# Shaping a nanobody against a grass Myb/SANT-like domain

The target is a Myb/SANT-like domain-containing protein from the grass family, Poaceae; the sequence may cover just one domain.

Target sequence: MADKADWCDANVRHFIDICKGEIEAGNRPLGFFNRTGWKNVISKHEEKTGQKLTKKQLKNKWDNMKKEYT

Starting nanobody (VHH): QVQLVESGGGLVQPGRSLRLSCAASGYTSSPIYAAWYRQAPGKQRELVASIFLGNYIDYADSVKGRFTISRDNGKNTVYLQMNSLKPEDTAVYYCNVDAKEYWGQGTQVTVSS

Co-folded model of the target and the binder:
Amino acid sequence: MADKADWCDANVRHFIDICKGEIEAGNRPLGFFNRTGWKNVISKHEEKTGQKLTKKQLKNKWDNMKKEYT
Amino acid sequence: QVQLVESGGGLVQPGRSLRLSCAASGYTSSPIYAAWYRQAPGKQRELVASIFLGNYIDYADSVKGRFTISRDNGKNTVYLQMNSLKPEDTAVYYCNVDAKEYWGQGTQVTVSS
């Protein structure tokens, strides 16, 4: 069992879908996920993947994905 | 100040195609989320298609296989290619970027014999 987050393709897809849903729900109003947004990303990602990741781990993944896109 | 201008609508016969454009001005970087919504008279605005991080695309069930969302990152332009149009596609079409509260006037699409 890895000490770091498992970002296999399936888990990345789950994370993408969750982030998009939070944006559509209005939880990134000023270009940053608000408190509700991060709470939901953390809980929904664990529900889908079985991984309980910290906000820092999830934010790092999110920031890297945005950087690759922009 | 961000502005959104939808264009490309019109009156067409069933089975024909239209291509909608959404030009976003006032942006300094590419939006990470863009979507097309539509609203028919007496109905709520509904999501038609979205594109997230440039390549994660979703469609409403009613348009899958007929509509294609795309974007031109160099000009902050979002497109909706609408093929095999049906009368139930008749609506005012709106674009939205980054889920902001800014909405344009929309562009009317009317599909009628």
């Amino acid at each position: 069992m890895a000490d770091k987050a498992d970002w296999c393709d399936a888990n990345v897809r789950h994370f993408i879908d969750i982030c998009k849903g939070e944006i559509e729900a209005g939880n990134r109003p000023l270009g940053f996920f608000n408190r509700t947004g991060w709470k939901n990303v953390i809980s929904k990602h664990e529900e889908k993947t079985g991984q309980k990741l910290t906000k820092k781990q999830l934010k790092n993944k999110w920031d890297n994905m945005k950087k690759e896109y922009t | 100040q961000v502005q959104l201008v939808e264009s490309g609508g019109g009156l067409v016969q069933p089975g024909r195609s239209l291509r909608l454009s959404c030009a976003a001005s006032g942006y300094t970087s590419s939006p990470i989320y863009a979507a097309w919504y539509r609203q028919a008279p007496g109905k709520q605005r509904e999501l038609v298609a979205s594109i997230f991080l440039g390549n994660y695309i979703d469609y409403a069930d009613s348009v899958k296989g007929r509509f294609t969302i795309s974007r031109d990152n160099g000009k902050n332009t979002v497109y909706l290619q609408m093929n095999s149009l049906k009368p139930e596609d008749t609506a005012v079409y709106y674009c939205n970027v980054d889920a902001k509260e800014y909405w344009g006037q929309g562009t009317q699409v009317t599909v009628s014999s």

The target's site spans two helical stretches, V12 to E24 and W62 to Y69, plus loop residues R28 to L30 and T70. Numbering is sequential along each chain, without an antibody scheme. All structures and outcomes here come from computation, not experiment.

Each round makes substitutions in the working design, the best nanobody so far. They carry forward only where stated.

## Where CDR2 and CDR3 meet the target

Round 1. Binder L53 in CDR2 rests on target Y69, and K100 in CDR3 hydrogen-bonds to the target's P29 backbone. Should L53I with K100Y be avoided?

Prediction: Yes, binding drops. I53 adds target M65, while Y100 trades the hydrogen bond for contact with target G26. Either substitution could be responsible.

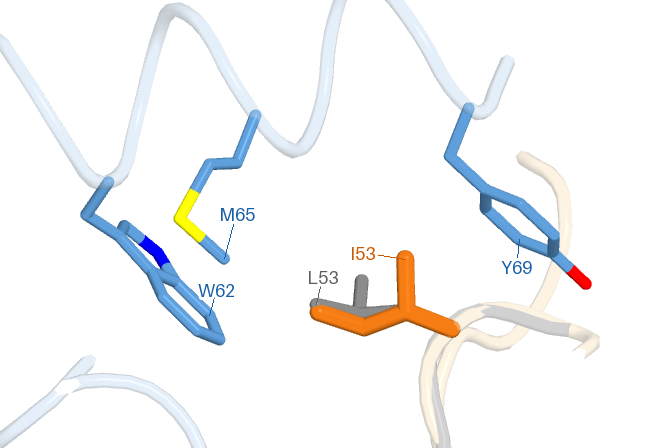
L53I, with the old side chain gray, the new one orange, and target W62, M65 and Y69 blue. Throughout, dashed lines are the polar contacts of just the one model drawn; some don't hold up in repeat predictions, and the text doesn't count them.

Round 2. In CDR2, Y56 lies against target R13 and I16, and D58 forms a salt bridge with target K20. What verdict would you give Y56F with D58G?

Prediction: Unfavourable; binding goes down. No reliable pose emerges, so blaming the missing charge or hydroxyl is conjecture.

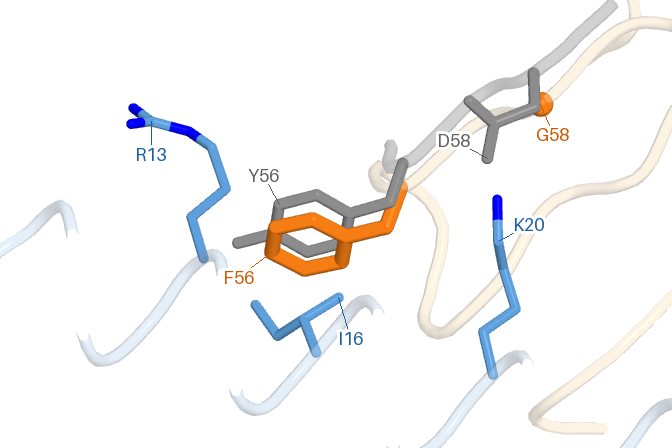
Y56F and D58G beside target R13, I16 and K20.

Round 3. A99 in CDR3 sits against target I23. Does the A99G variant retain less affinity than the working design?

Prediction: No, it retains about the same. Glycine only grazes I23, suggesting that alanine's methyl group contributes little here.

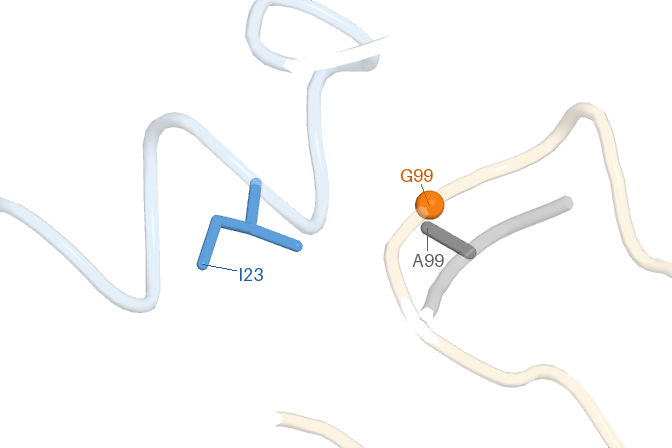
A99G beside target I23.

Round 4. G54 in CDR2 hardly reaches target Y69. Should G54R be avoided?

Prediction: No, it boosts binding, and R54 joins the working design. Arginine merely brushes target E68 and Y69, so contacts explain little, though attraction to the acidic E68 may help.

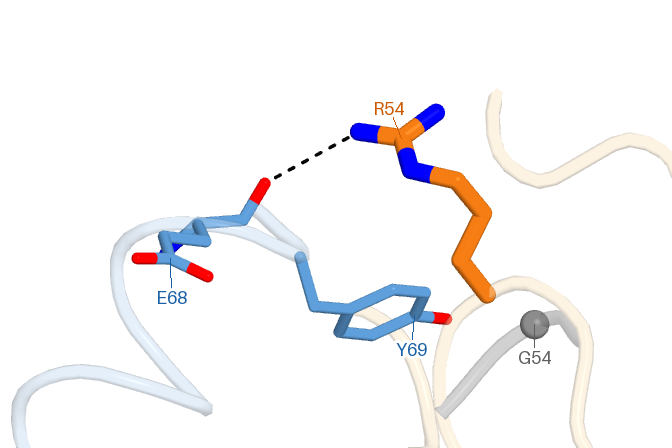
G54R near target E68 and Y69.

Round 5. Binder L53 still leans on target Y69. What verdict would you give L53I alone?

Prediction: Unfavourable; binding goes down. Yet I53 adds target I16, W62 and M65, and binder R54 gains a salt bridge with target E68. R54 also nears the target's like-charged K61; that repulsion, or isoleucine's branching beside the backbone, may outweigh the gains.

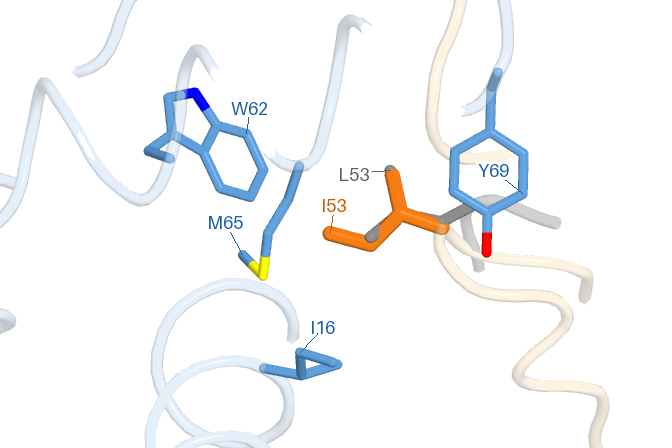
L53I among target I16, W62, M65 and Y69.

Round 6. F52 in CDR2 nestles among target I16, C19, K20, I23 and W62, while binder L53 meets target Y69. Does F52Y with L53S leave less affinity?

Prediction: Yes, far less. The pose is uncertain, but both substitutions bring hydroxyls toward a largely nonpolar surface, where burying them is probably costly.

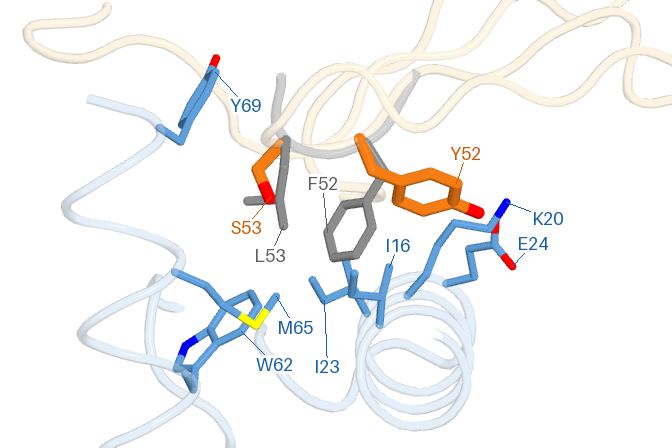
F52Y and L53S laid onto the earlier design's pose, with target residues including I16, I23, W62 and Y69.

Round 7. Binder A99 still touches target I23. With R54 now in the nanobody, should A99G be avoided?

Prediction: Not necessarily; it's roughly neutral. G99 nearly loses I23 while binder Y33 picks it up, perhaps compensating.

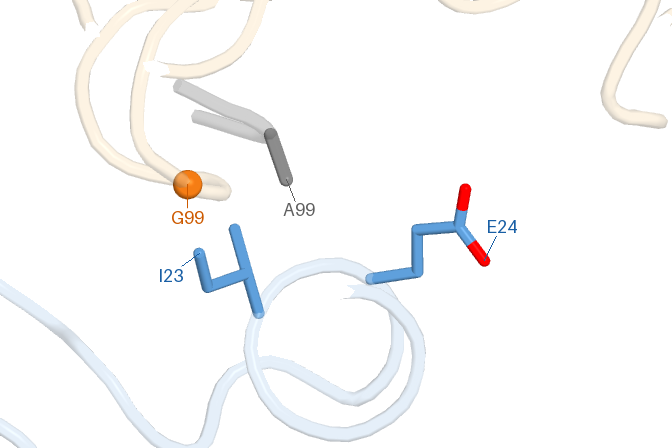
A99G near target I23 and E24.

## CDR1 and its neighbours

Round 8. Y33 in CDR1 lies against target K20 and E24, hydrogen-bonding to the latter. What verdict would you give Y33K?

Prediction: Unfavourable; binding goes down. Lysine keeps both neighbours and forms a salt bridge with E24, but binder A99 loses target I23. A positive charge beside target K20 may cost more than the bridge returns.

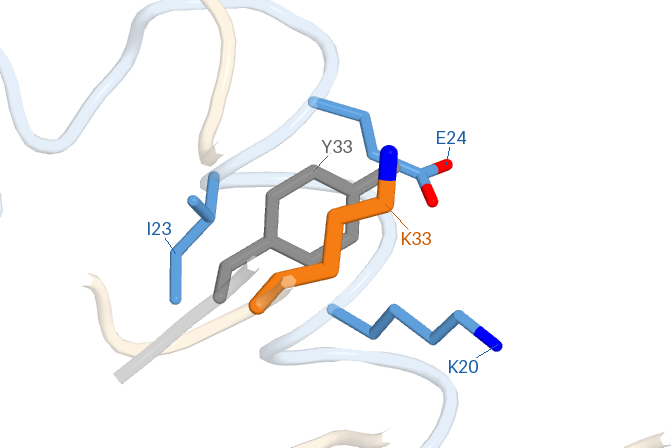
Y33K facing target K20, I23 and E24.

Round 9. S30 in CDR1 skims target Y69, and binder K100 bonds to the target's P29 backbone. Does the variant with S30P and K100Y retain less affinity?

Prediction: No, it retains about the same. P30 still skims Y69, and Y100 finds no lasting partner. New contacts from binder I32 to target K66 and binder Y33 to target I23 may offset the lost bond.

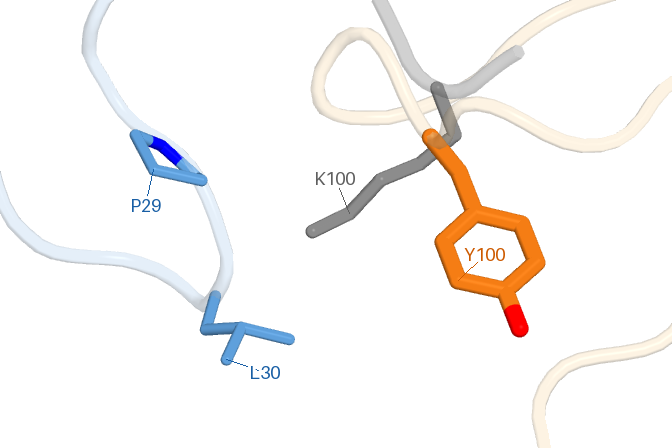
K100Y near target P29 and L30.

Round 10. Binder Y33 touches target K20 and bonds to E24, while binder F52 occupies the target's I16, C19, K20, I23 and W62 patch. Should Y33L with F52M be avoided?

Prediction: No, the pair boosts binding, and both carry forward. L33 touches target K20 and I23, giving up E24, and M52 keeps phenylalanine's partners. Binder S30, I32 and L53 gain packing against target Y69, K66 and M65, respectively. Slimmer nonpolar side chains may let the loops settle closer, though neither substitution can be credited alone.

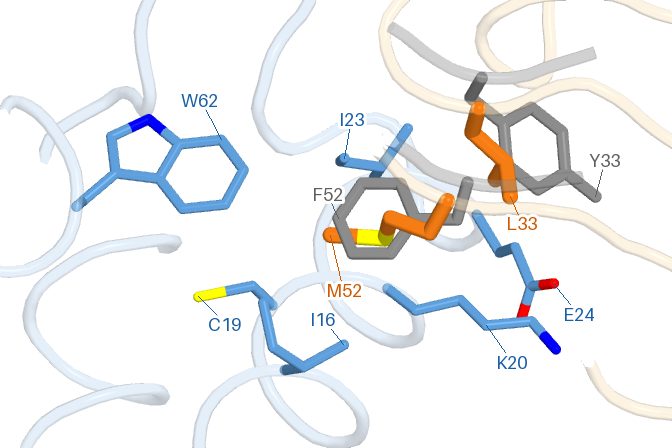
F52M and Y33L with target I16, C19, K20, I23, E24 and W62.

Round 11. Binder S30 now rests on target Y69, and S50 in CDR2 hydrogen-bonds to target K20. What verdict would you give S30P with S50N?

Prediction: Favourable; binding goes up, and both enter the working design. P30 stays on Y69, and N50 both bonds to and lies against K20, although binder L33 loses target I23. Proline may stiffen the loop and asparagine may fit the lysine better; their shares are unresolved.

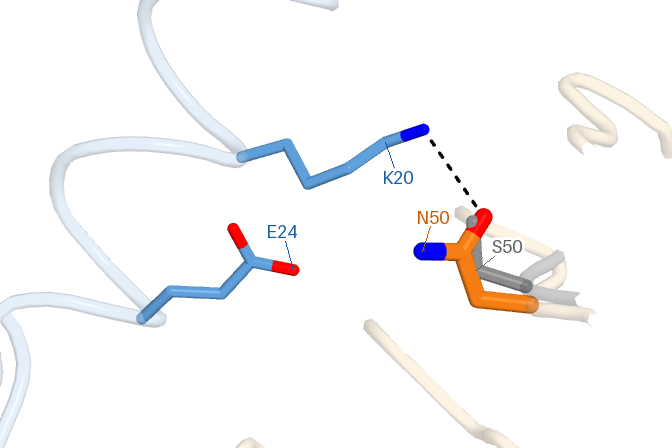
S50N beside target K20 and E24.

## Around target M65 and Y69

Round 12. Binder M52 fills the patch between target I16, I23 and W62, and binder L53 covers target M65 and Y69. Does M52F with L53I leave less affinity?

Prediction: Yes, it leaves less. F52 keeps the same partners and I53 adds target W62. However, binder R54 swaps a hydrogen bond to the target's Y69 backbone for a salt bridge with target E68, near K61, and CDR1 loses some packing. The loops may be seated less well.

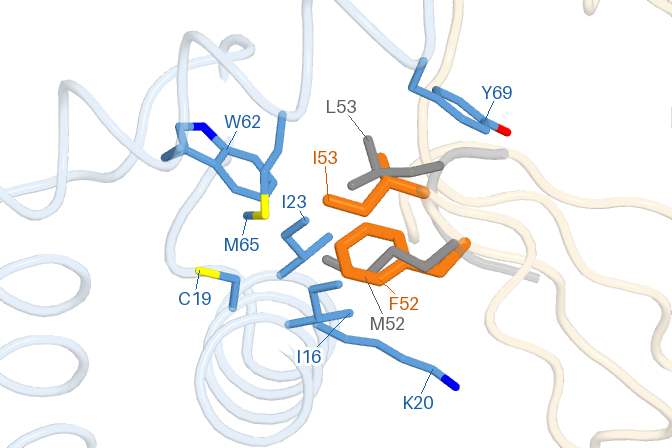
M52F and L53I with target residues including I16, I23, W62, M65 and Y69.

Round 13. Binder L53 spans target M65 and Y69. Should L53I by itself be avoided in this setting?

Prediction: Yes, binding drops. I53 gains target W62 and binder R54 again approaches target E68 and K61, while binder P30, P31 and I32 lose their hold on Y69. Since leucine and isoleucine are isomers, shape is the likely cause.

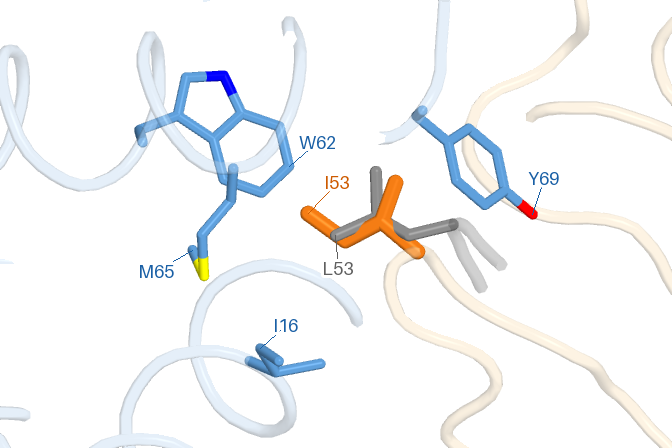
L53I against target I16, W62, M65 and Y69.

Round 14. P31 in CDR1 hydrogen-bonds through its backbone to target Y69, whose own backbone bonds to binder R54. What verdict would you give P31M with R54N?

Prediction: Unfavourable; binding goes down. M31 keeps its bond, whereas N54 simply rests on Y69. Losing arginine's reach and charge, or proline's rigidity, could account for this.

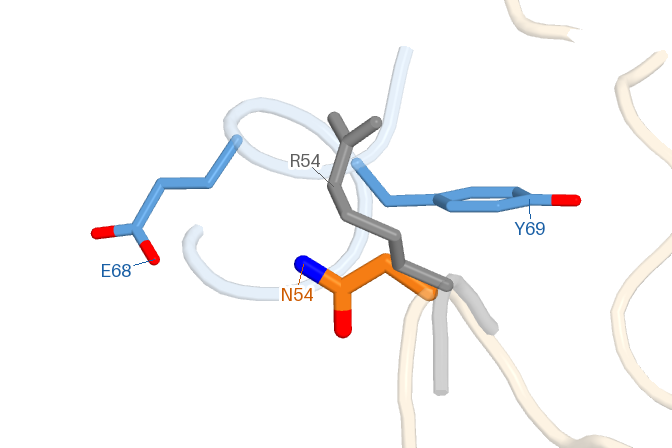
R54N near target E68 and Y69.

Round 15. Binder L53 still lies across target M65 and Y69. Does the L53S variant retain less affinity than the working design?

Prediction: Yes, it retains far less. No dependable pose is found. Small, polar serine presumably cannot replace leucine's hydrophobic packing.

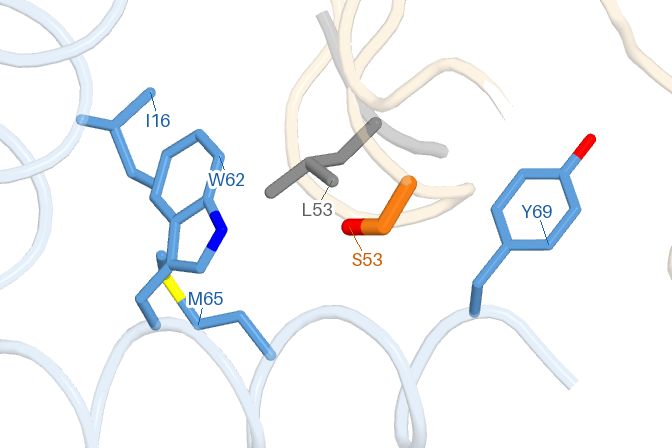
L53S with target I16, W62, M65 and Y69.

## Along the target helix from I16 to E24

Round 16. Binder L53 touches target M65 and Y69, and binder A99 now meets target I23 and E24. Should L53I with A99G be avoided?

Prediction: Yes, binding drops sharply. I53 adds target I16 and W62, G99 scarcely reaches I23, and binder R54 trades its Y69 bond for a salt bridge with target E68. The setback exceeds that of L53I alone, hinting that alanine matters more once CDR2 is disturbed.

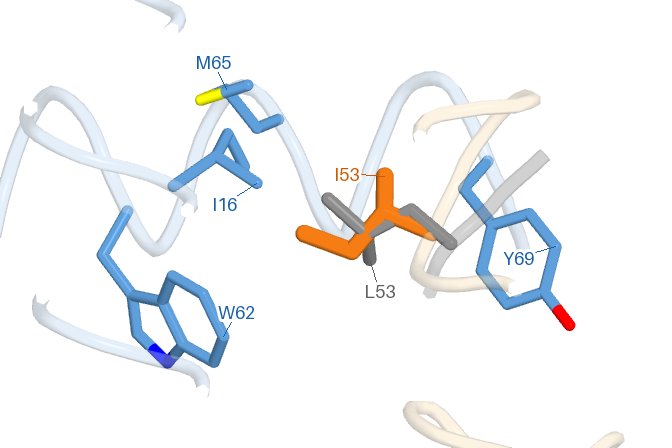
L53I amid target I16, W62, M65 and Y69.

Round 17. Binder Y56 lies on target I16 and M65, while D98 in CDR3 grazes target I23 and R28. What verdict would you give Y56R with D98Y?

Prediction: Strongly unfavourable; binding falls steeply. Without a trustworthy pose, the cause is unclear. The pair removes an aromatic contact and makes the binder more positive, which may suit target R13, K20 and R28 poorly.

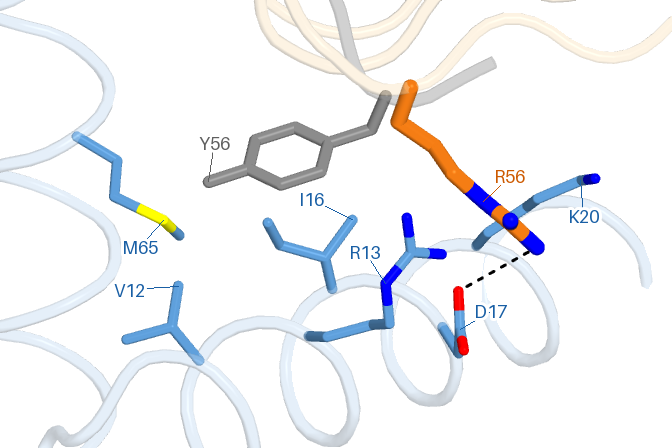
Y56R with target V12, R13, I16, D17, K20 and M65.

Round 18. Binder D58 forms a salt bridge with target K20 but sits near the target's like-charged D17. Does the D58F variant retain less affinity?

Prediction: No, it retains about the same. F58 only brushes K20, and binder I32 gains target I23. Relief from repulsion may balance the lost bridge.

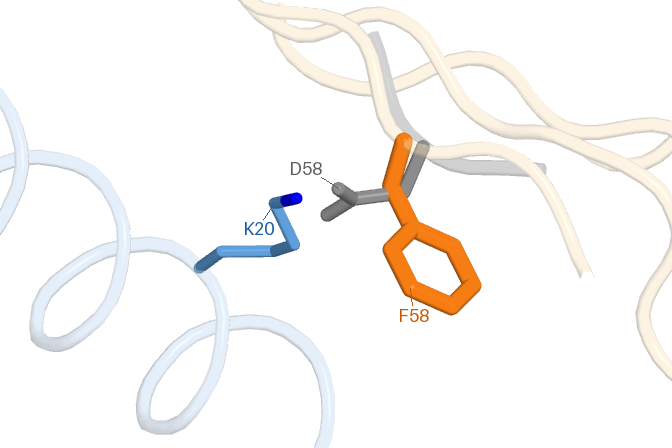
D58F beside target K20.

Round 19. Binder M52 contacts target I16, C19, K20, I23 and W62, and binder A99 contacts target I23 and E24. Should M52F with A99G be avoided?

Prediction: Yes, binding drops. F52 keeps those partners, G99 loosens its contacts, and binder L33 regains I23. A99G's earlier neutrality points toward the rigid ring, but M52F is never tested alone.

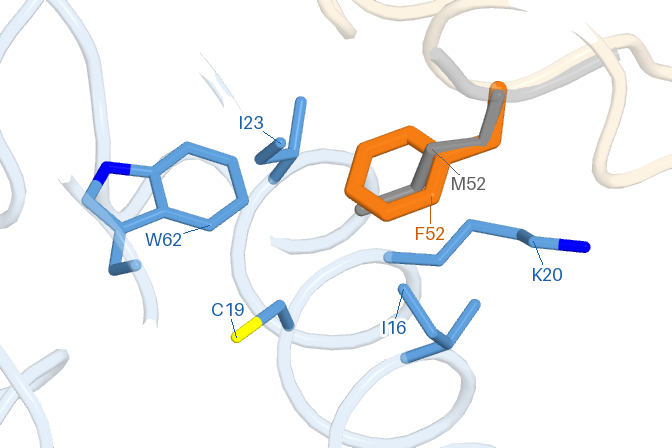
M52F among target I16, C19, K20, I23 and W62.

## The whole interface

The best design comes from round 11 and carries S30P, Y33L, S50N, F52M and G54R. It is predicted to bind far better than the starting nanobody, with a confidently modelled interface.

Final sequence: QVQLVESGGGLVQPGRSLRLSCAASGYTSPPILAAWYRQAPGKQRELVANIMLRNYIDYADSVKGRFTISRDNGKNTVYLQMNSLKPEDTAVYYCNVDAKEYWGQGTQVTVSS

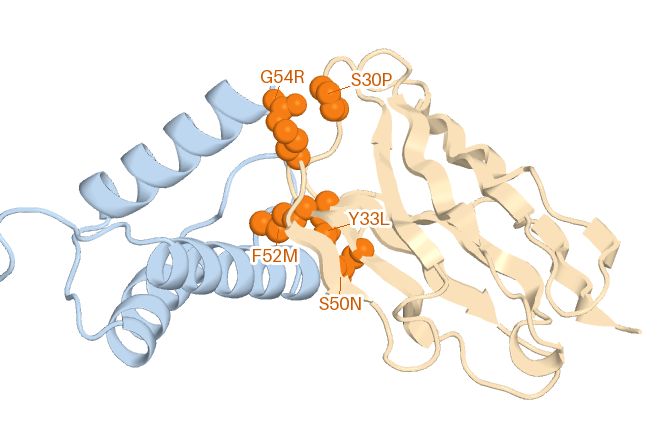
The final complex, with the target pale blue, the binder pale orange and the substituted side chains as orange spheres.

What does this target want from a binder?

The predictions favour well-shaped hydrophobic side chains in CDR2: M52 among target I16, C19, I23 and W62, L53 on target M65 and Y69, and Y56 over target I16 and M65. Leucine at 53 has the clearest support.

They also favour surrounding target Y69 with binder P30, P31, I32 and a long, basic R54, alongside framework R71 and N73. Target K20 is met by the binder's nonpolar L33, hydrogen-bonding N50 and acidic D58. The gains with P30, L33, N50 and M52 appear only in paired substitutions, and binder positions 58, 99 and 100 tolerate change in some settings.

The predictions argue against isoleucine or serine at binder position 53, lysine at 33, and Y56R combined with D98Y. Extra contacts or a new salt bridge do not by themselves mean better predicted binding.